# Designing a minibinder against a DUF4373 protein

The target was the DUF4373 domain-containing protein from Bacteroides fragilis.

Target sequence: MAIPYGGINYFPVGVNFMEENAMEVIEAKYGIKSPAIVLKLLCKIYKEGYFIRWDEEQCLIFANKAGREVQAAEVQGIIEILFIKGILDRDSYLENGILTSANIQKVWVEATKRRKRAVGTPLPDGENGKGKQKTGQCIHTTGN

Starting minibinder: NSAEAAEAAKNLTVYLRLPGDNFGTGTLTIFAEEDLTDAQIDAIISFLRSLARILKALGSKNYDYVKSLIEELERRRAQ

Predicted complex (target, then binder):
Amino acid sequence: MAIPYGGINYFPVGVNFMEENAMEVIEAKYGIKSPAIVLKLLCKIYKEGYFIRWDEEQCLIFANKAGREVQAAEVQGIIEILFIKGILDRDSYLENGILTSANIQKVWVEATKRRKRAVGTPLPDGENGKGKQKTGQCIHTTGN
Amino acid sequence: NSAEAAEAAKNLTVYLRLPGDNFGTGTLTIFAEEDLTDAQIDAIISFLRSLARILKALGSKNYDYVKSLIEELERRRAQ
């Protein structure tokens, strides 16, 4: 009964994220800051693994931390659009009180698969993955 | 170069590493799996400018870090 290794440090985002249909609908209804609220929600989910528990209290806590003038009703309305567009799985929420999706689970599985291989086959330049990360670029700024 | 950047962006994925549960303090890192073309760099800059605009509106401390990333990409682009 091992506690699962939890979240992942990186998750994929298409560079056209802000122009996706769901994000355009969300921004039109809830304003310019709404796509970043979605990104913060994804950060929270992936930090915890591949799902988070969600109810009214969690929504209030999340909205309070999300940024200036973010309301819980706004967050829940955004989540409803994510359900309608299939970005989050409504049945998981209704049945189990969690936020997740098949795509989120697929991303998590792929990321944790790389962790297992890194132990058995040392990667020359990888920090979280294979030693053959020569095809990747990391652009990094440091703060604090 | 807007049309070229839009075409380059169709399948371009970046990996975000955000500190904690929010866009607060810490490191914002973008990782790409392959060497980037100029068009791909322009597409990433466009995405980061949109993100920076939103982070500023939210009052997020990550605004400065995203701004620094844009400047770094612009320097690489100019080389």
């Amino acid at each position: 009964m091992a506690i699962p290794y939890g979240g992942i440090n990186y998750f994929p985002v298409g560079v056209n994220f802000m122009e996706e249909n769901a994000m355009e609908v969300i921004e039109a209804k809830y304003g310019i800051k709404s796509p970043a609220i979605v990104l913060k929600l994804l950060c929270k989910i992936y930090k915890e693994g591949y799902f988070i528990r969600w109810d009214e209290e969690q929504c209030l806590i999340f909205a309070n931390k999300a940024g200036r003038e973010v309301q819980a009703a706004e967050v829940q309305g955004i989540i409803e659009i994510l359900f309608i567009k299939g970005i989050l799985d409504r049945d998981s929420y209704l049945e189990n009180g969690i936020l997740t999706s098949a795509n989120i689970q697929k991303v998590w599985v792929e990321a944790t698969k790389r962790r297992k291989r890194a132990v058995g086959t040392p990667l020359p330049d990888g920090e979280n993955g294979k030693g053959k990360q020569k095809t990747g670029q990391c652009i990094h700024t440091t703060g604090n | 170069n807007s049309a070229e950047a839009a075409e380059a962006a169709k399948n371009l994925t970046v990996y975000l590493r955000l500190p904690g549960d929010n866009f607060g303090t810490g490191t914002l890192t973008i990782f790409a799996e392959e060497d980037l073309t100029d068009a791909q760099i322009d597409a990433i800059i466009s995405f980061l400018r949109s993100l920076a605009r939103i982070l500023k509106a939210l009052g997020s401390k990550n605004y400065d870090y995203v701004k620094s990333l844009i400047e770094e990409l612009e320097r690489r682009r100019a080389q």

All structures and binding outcomes described here were predicted by computer, not measured.

## Loops at the edge of the interface

The first candidate, D21E, left computed binding about the same. In a binder loop, D21 had only grazed target K47, and the longer glutamate made similarly faint contact with target K40 and K65. Neither acid engaged a lysine firmly, which may explain why their length mattered little. A few contacts appeared elsewhere, but the starting sequence remained the best design so far.

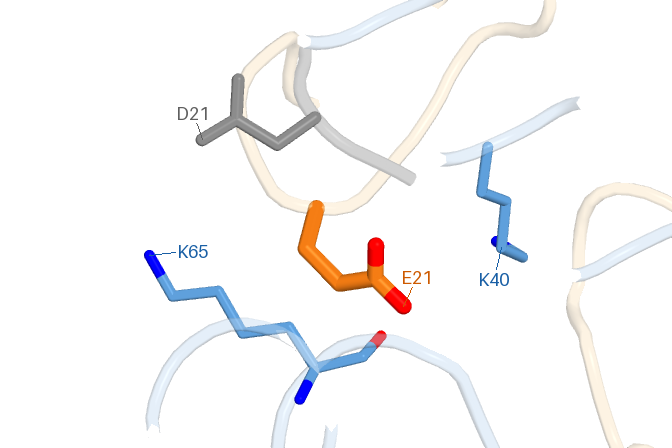
D21E with target K40 and K65, the old binder overlaid on the new pose (old side chain gray, new one orange, target residues blue). These views use one predicted model apiece and draw its polar contacts as dashes; some don't hold up in repeat predictions, and the text doesn't count them.

With E33P, computed binding went up sharply. This binder loop position hardly met the target in either form: glutamate brushed target G136, and proline brushed Q137. The binder as a whole shifted, however. Its L18 settled against target F11 and L39, and its D21 backbone formed a hydrogen bond to target K40, while binder L51 and I54 lost some packing.

Proline restricts backbone rotation, so it may have helped by shaping the loop, and with it the fit of distant residues. E33P was carried forward.

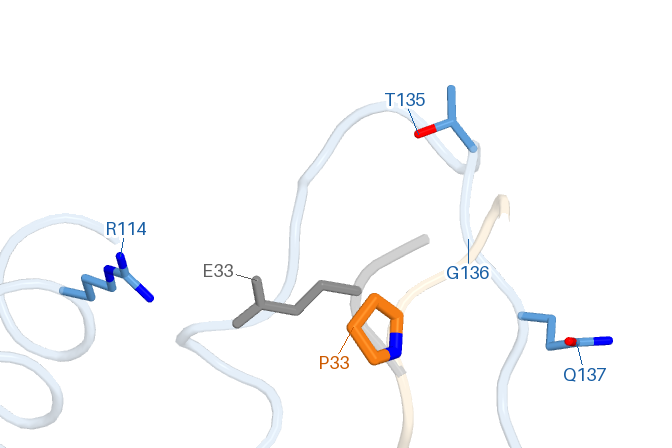
E33P with target R114, T135, G136 and Q137.

## The second helix and the first strand

R53Y was predicted to be strongly deleterious. From the binder's second helix, R53 had formed a salt bridge with target E27 while resting against target I32. Arginine can do both because it carries a charged tip on a hydrocarbon stem. Tyrosine preserved only the I32 contact, and some packing elsewhere also disappeared. The missing charge pair was a likely cause of the drop, and arginine was retained.

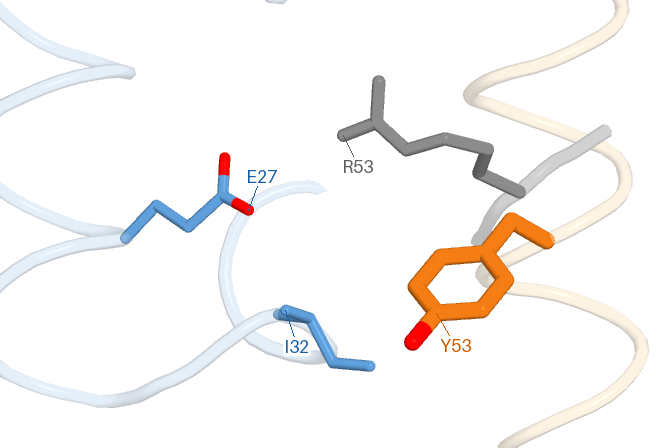
R53Y beside target E27 and I32.

The mutation R17K, in the binder's first strand, was predicted to be neutral. Arginine had lain against target N9 and Y10, whereas lysine reached only Y10. Another long, positive side chain apparently served about as well, even without the N9 contact. The mutation was not adopted.

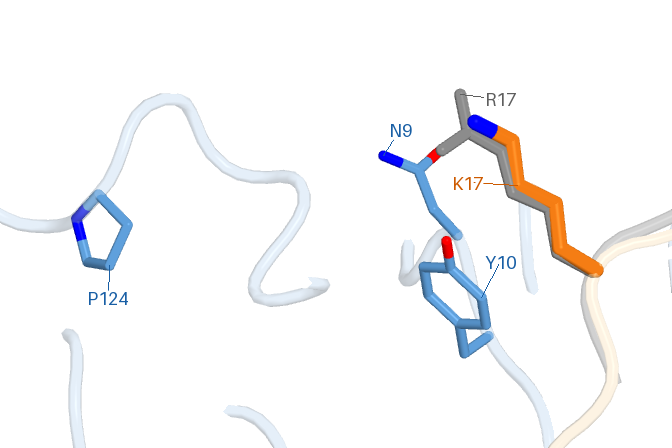
R17K with target N9, Y10 and P124.

Computed binding went down with A57T. In the second helix, the binder's alanine had fitted against both target I32 and K33, and threonine kept only I32. Threonine is bulkier, branches close to the backbone and is less suited to a helix, any of which could have disturbed a close fit. Contacts also changed elsewhere, so the cause was uncertain. Alanine stayed.

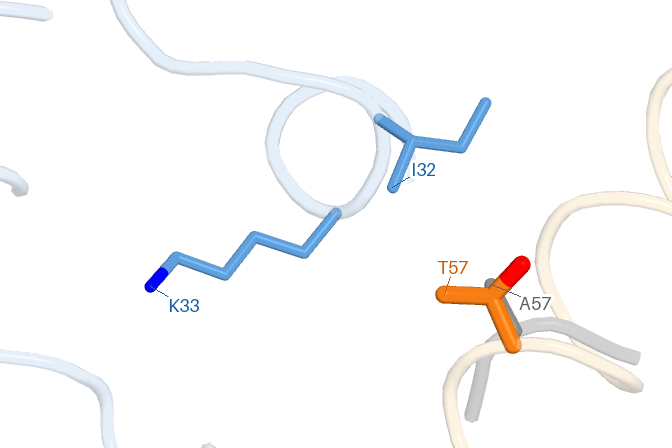
A57T beside target I32 and K33.

## The strands and the loop between them

G24E was predicted to be beneficial. The binder's loop glycine had made no consistent contact, and glutamate came just within reach of target R68. Attraction between opposite charges was a plausible explanation, although the contact was marginal and packing along the first strand also changed. The best design so far now carried E33P and G24E.

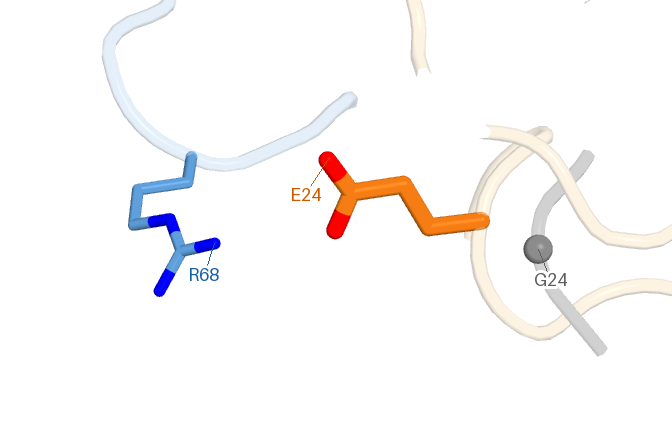
G24E with target R68.

F31Y made little difference to computed binding. In the binder's second strand, F31 had touched target Y10, Q137 and C138. Tyrosine kept Y10 and exchanged the other two for H140, while neighboring binder A32 lost its backbone hydrogen bond with target Q137. The added hydroxyl brought no evident advantage and was not kept.

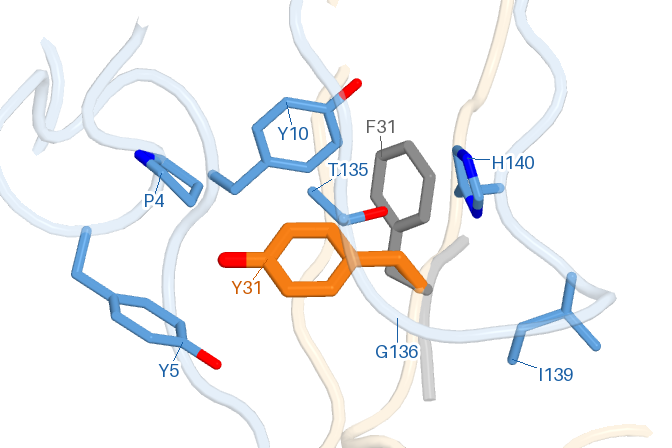
F31Y with target residues including Y10, I139 and H140.

Computed binding fell steeply with L16E. In the first strand, binder L16 had shared a backbone hydrogen bond with target F11 and nestled its side chain against F11 and V13. The mutant could not be placed reliably on the target, so its contacts were unknown. The earlier structure suggested a reason: a carboxylate among these nonpolar groups would give up water without gaining a charged partner. Leucine was retained.

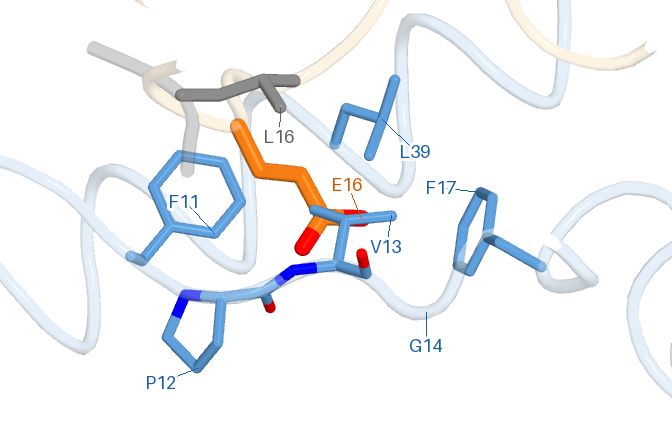
L16E superimposed on the earlier design's pose, with target residues including F11, V13 and L39.

L18E, farther along that strand, was also predicted to be deleterious, though less severely. The backbone of binder L18 had formed a hydrogen bond to target K47. With glutamate, that bond was gone and the residue merely skimmed target C43 and K47. The charged side chain may have unsettled the local backbone, and a nearby lysine was evidently not enough to make an acid useful. The candidate was dropped.

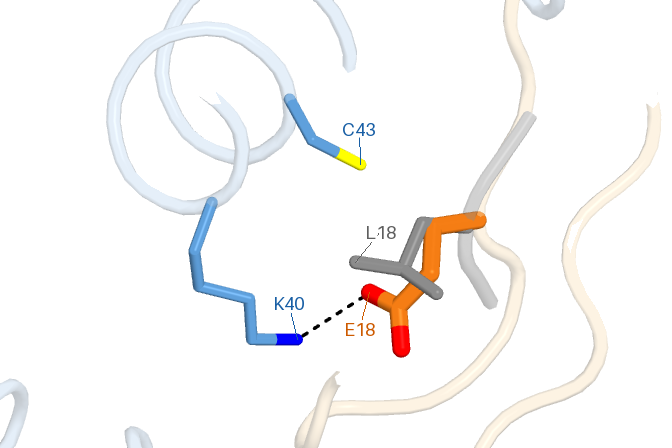
L18E with target K40 and C43.

The next candidate, F31I, was predicted to be neutral. Isoleucine maintained the binder's contact with target Y10 but gave up Q137 and C138. An aromatic ring therefore seemed unnecessary at this second-strand position. The best design so far was unchanged.

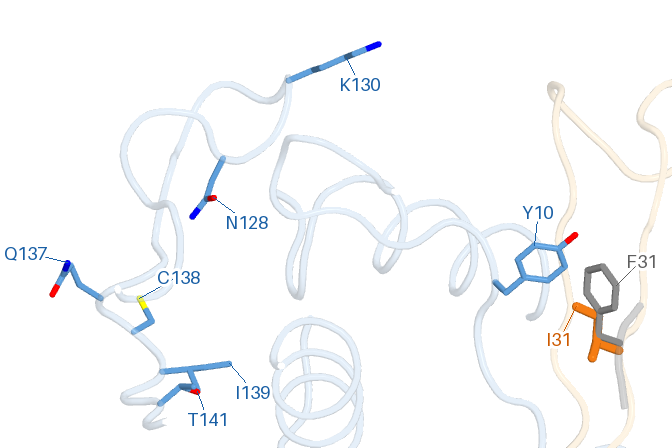
F31I with target residues including Y10, Q137 and C138.

Computed binding also held steady with F31E, which was not adopted. Like isoleucine, glutamate touched only target Y10, and the backbone bond between binder A32 and target Q137 was again lost. All three replacements kept Y10 despite their different chemistry, suggesting a tolerant position whose Q137 and C138 contacts were dispensable. The contrast with L16E showed how much the cost of a charge depended on its surroundings.

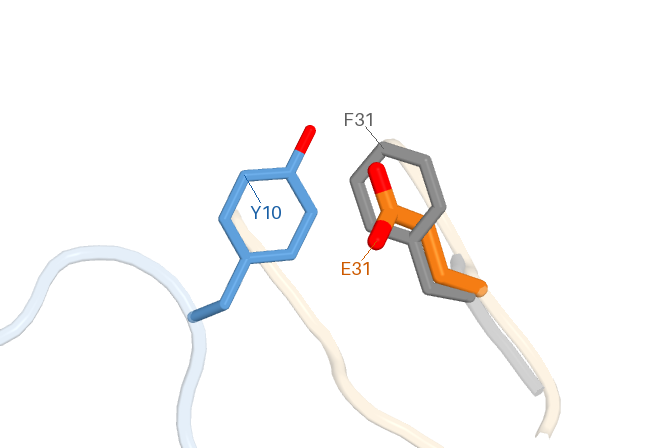
F31E with target Y10, the old binder overlaid on the new pose.

Y15F had no appreciable effect on computed binding. In the binder's first strand, tyrosine had contacted target Y10, P12 and K130, and phenylalanine retained the first two. The ring probably supplied the useful packing, with little owed to the hydroxyl. Tyrosine remained in place.

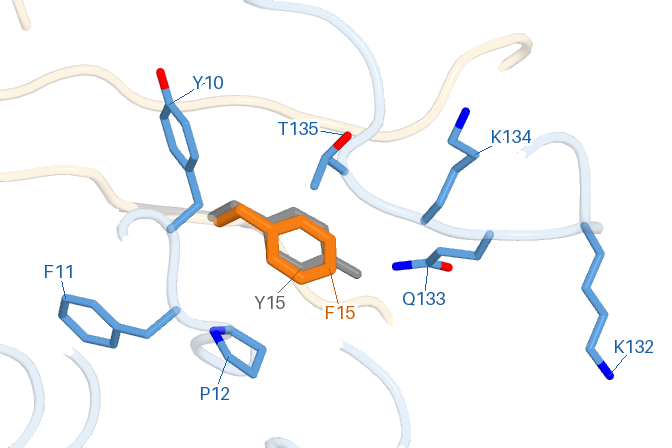
Y15F with target residues including Y10, F11 and P12.

The prediction for L12P was neutral. In the binder loop leading into the first strand, both residues rested on target V15 and made a backbone hydrogen bond with it. Proline lacks an amide hydrogen but can still accept a bond through its carbonyl, which presumably allowed the pairing to survive. The mutation was not carried forward.

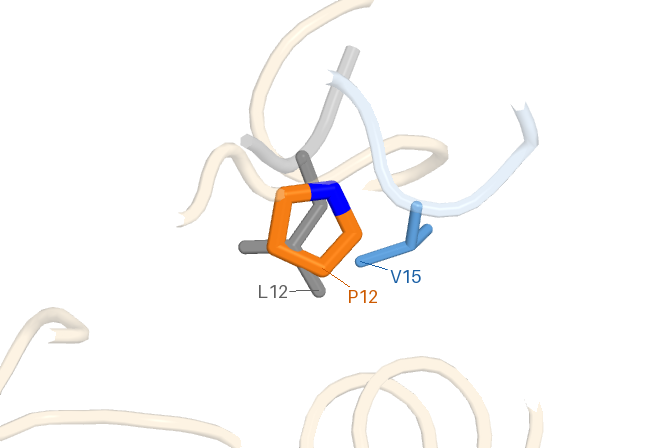
L12P beside target V15.

With L16I, computed binding stayed about level, and the binder kept its leucine. Isoleucine reproduced both the backbone bond to target F11 and the packing against F11 and V13. Taken with L16E, this suggested that the site needed a nonpolar side chain but allowed some freedom in its shape.

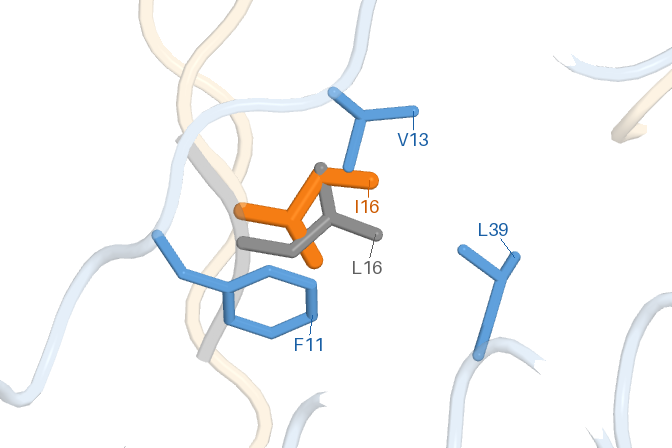
L16I with target F11, V13 and L39.

## Nonpolar faces of the helices

L69I, in the binder's third helix, was predicted to be neutral. Leucine had met target I139 and H140, whereas isoleucine met T141. This stretch near the end of the target chain seemed to accept alternative packing arrangements, and the best design so far stood.

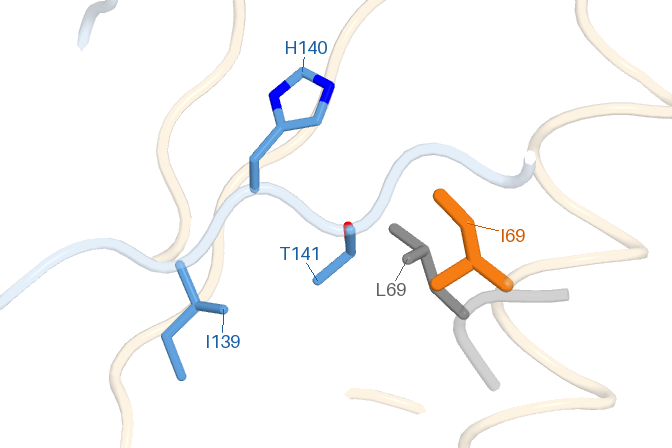
L69I with target I139, H140 and T141.

F47Y lowered computed binding and was discarded. From the second helix, binder F47 had pressed against target V13 and V15. Tyrosine kept both and added M18, so the contacts alone did not explain the decline. One possibility was the cost of placing a polar hydroxyl against a nonpolar patch.

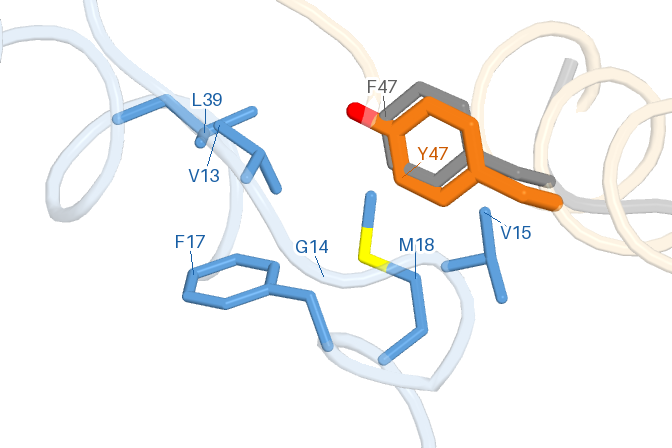
F47Y with target residues including V13, V15 and M18.

## The end of the first strand

Computed binding was essentially unchanged by L18F. The binder's backbone hydrogen bond moved from target K47 to K40, and phenylalanine also leaned on K40. Nearby, binder D21 traded its own bond to that lysine for a salt bridge with target K65. These exchanges may have balanced out, whereas L18E had lost its backbone bond without a replacement. Leucine stayed.

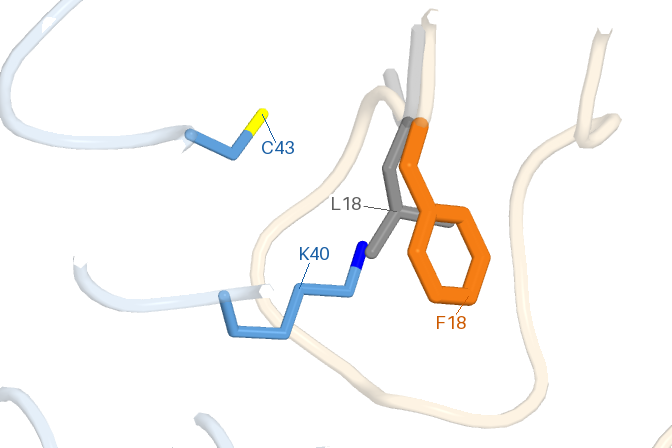
L18F with target K40 and C43.

P19D raised computed binding. The binder's proline had made only glancing contact with target K47, and aspartate had no persistent partner, so direct contacts offered no explanation. Removing proline might have relaxed the backbone, or the negative charge might have complemented the target's lysines from a distance. P19D joined E33P and G24E in the best design so far.

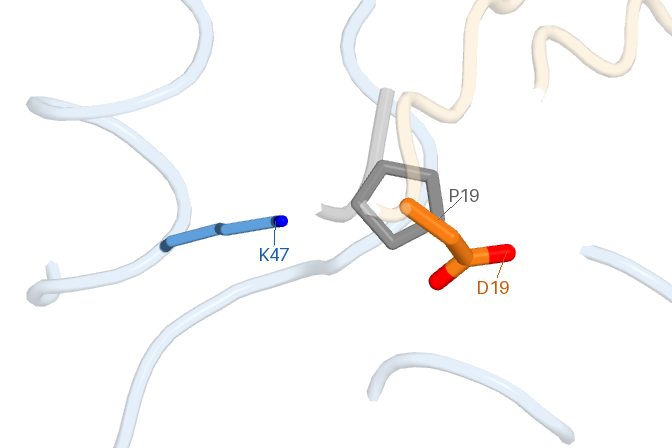
P19D with target K47.

## The third helix

L73V was predicted to be neutral and was not kept. Binder L73 had reached target I139, while the shorter valine made no lasting contact. Two binder contacts with target Q137 also vanished, again suggesting that individual interactions with this end of the target contributed little.

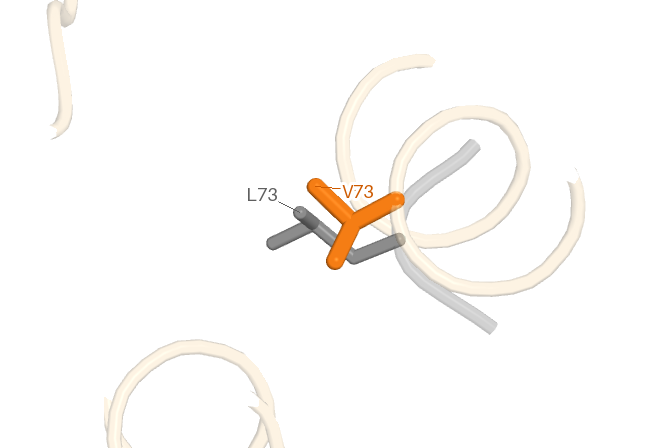
L73V with the old binder overlaid on the new pose and no target residue near enough to be drawn.

## The interface as a whole

The best design overall combined P19D, G24E and E33P. Its computed binding was far above that of the starting minibinder, and its interface was modelled with confidence.

Final sequence: NSAEAAEAAKNLTVYLRLDGDNFETGTLTIFAPEDLTDAQIDAIISFLRSLARILKALGSKNYDYVKSLIEELERRRAQ

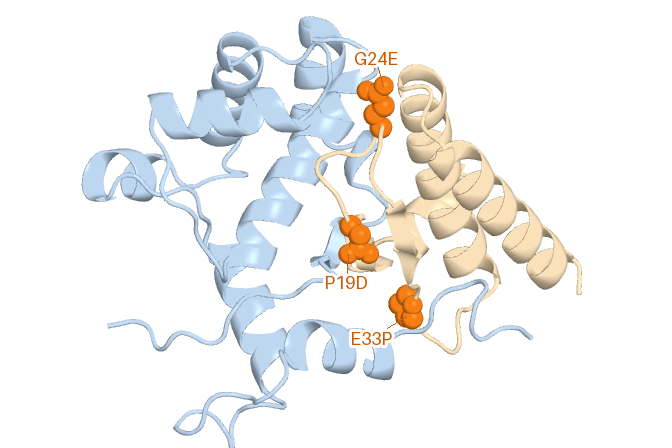
The final complex, with the target pale blue, the binder pale orange and the side chains that differ from the start as orange spheres.

The predictions favored a binder that paired its backbone with the target's, through binder L12, V14 and L16 opposite target V15, V13 and F11. Around this pairing they favored nonpolar packing: leucine or isoleucine at binder position 16, and phenylalanine at 47 against target V13, V15 and M18. Either aromatic ring tested served at binder position 15, as did leucine or phenylalanine at 18.

On the second helix, the preferred binder residues were arginine at 53, paired with target E27, and a small alanine at 57 against target I32 and K33. Acids were favored at binder positions 19 and 24, with E24 forming a salt bridge to target R68 in the final model. Proline was favored at 33. All three gains arose at positions that had made little or no direct contact, whereas the mutations at contacting positions 17, 31, 69 and 73 changed little.

The predictions argued against glutamate at binder positions 16 and 18, an added hydroxyl at 47, tyrosine in place of the salt-bridging R53, and threonine at 57.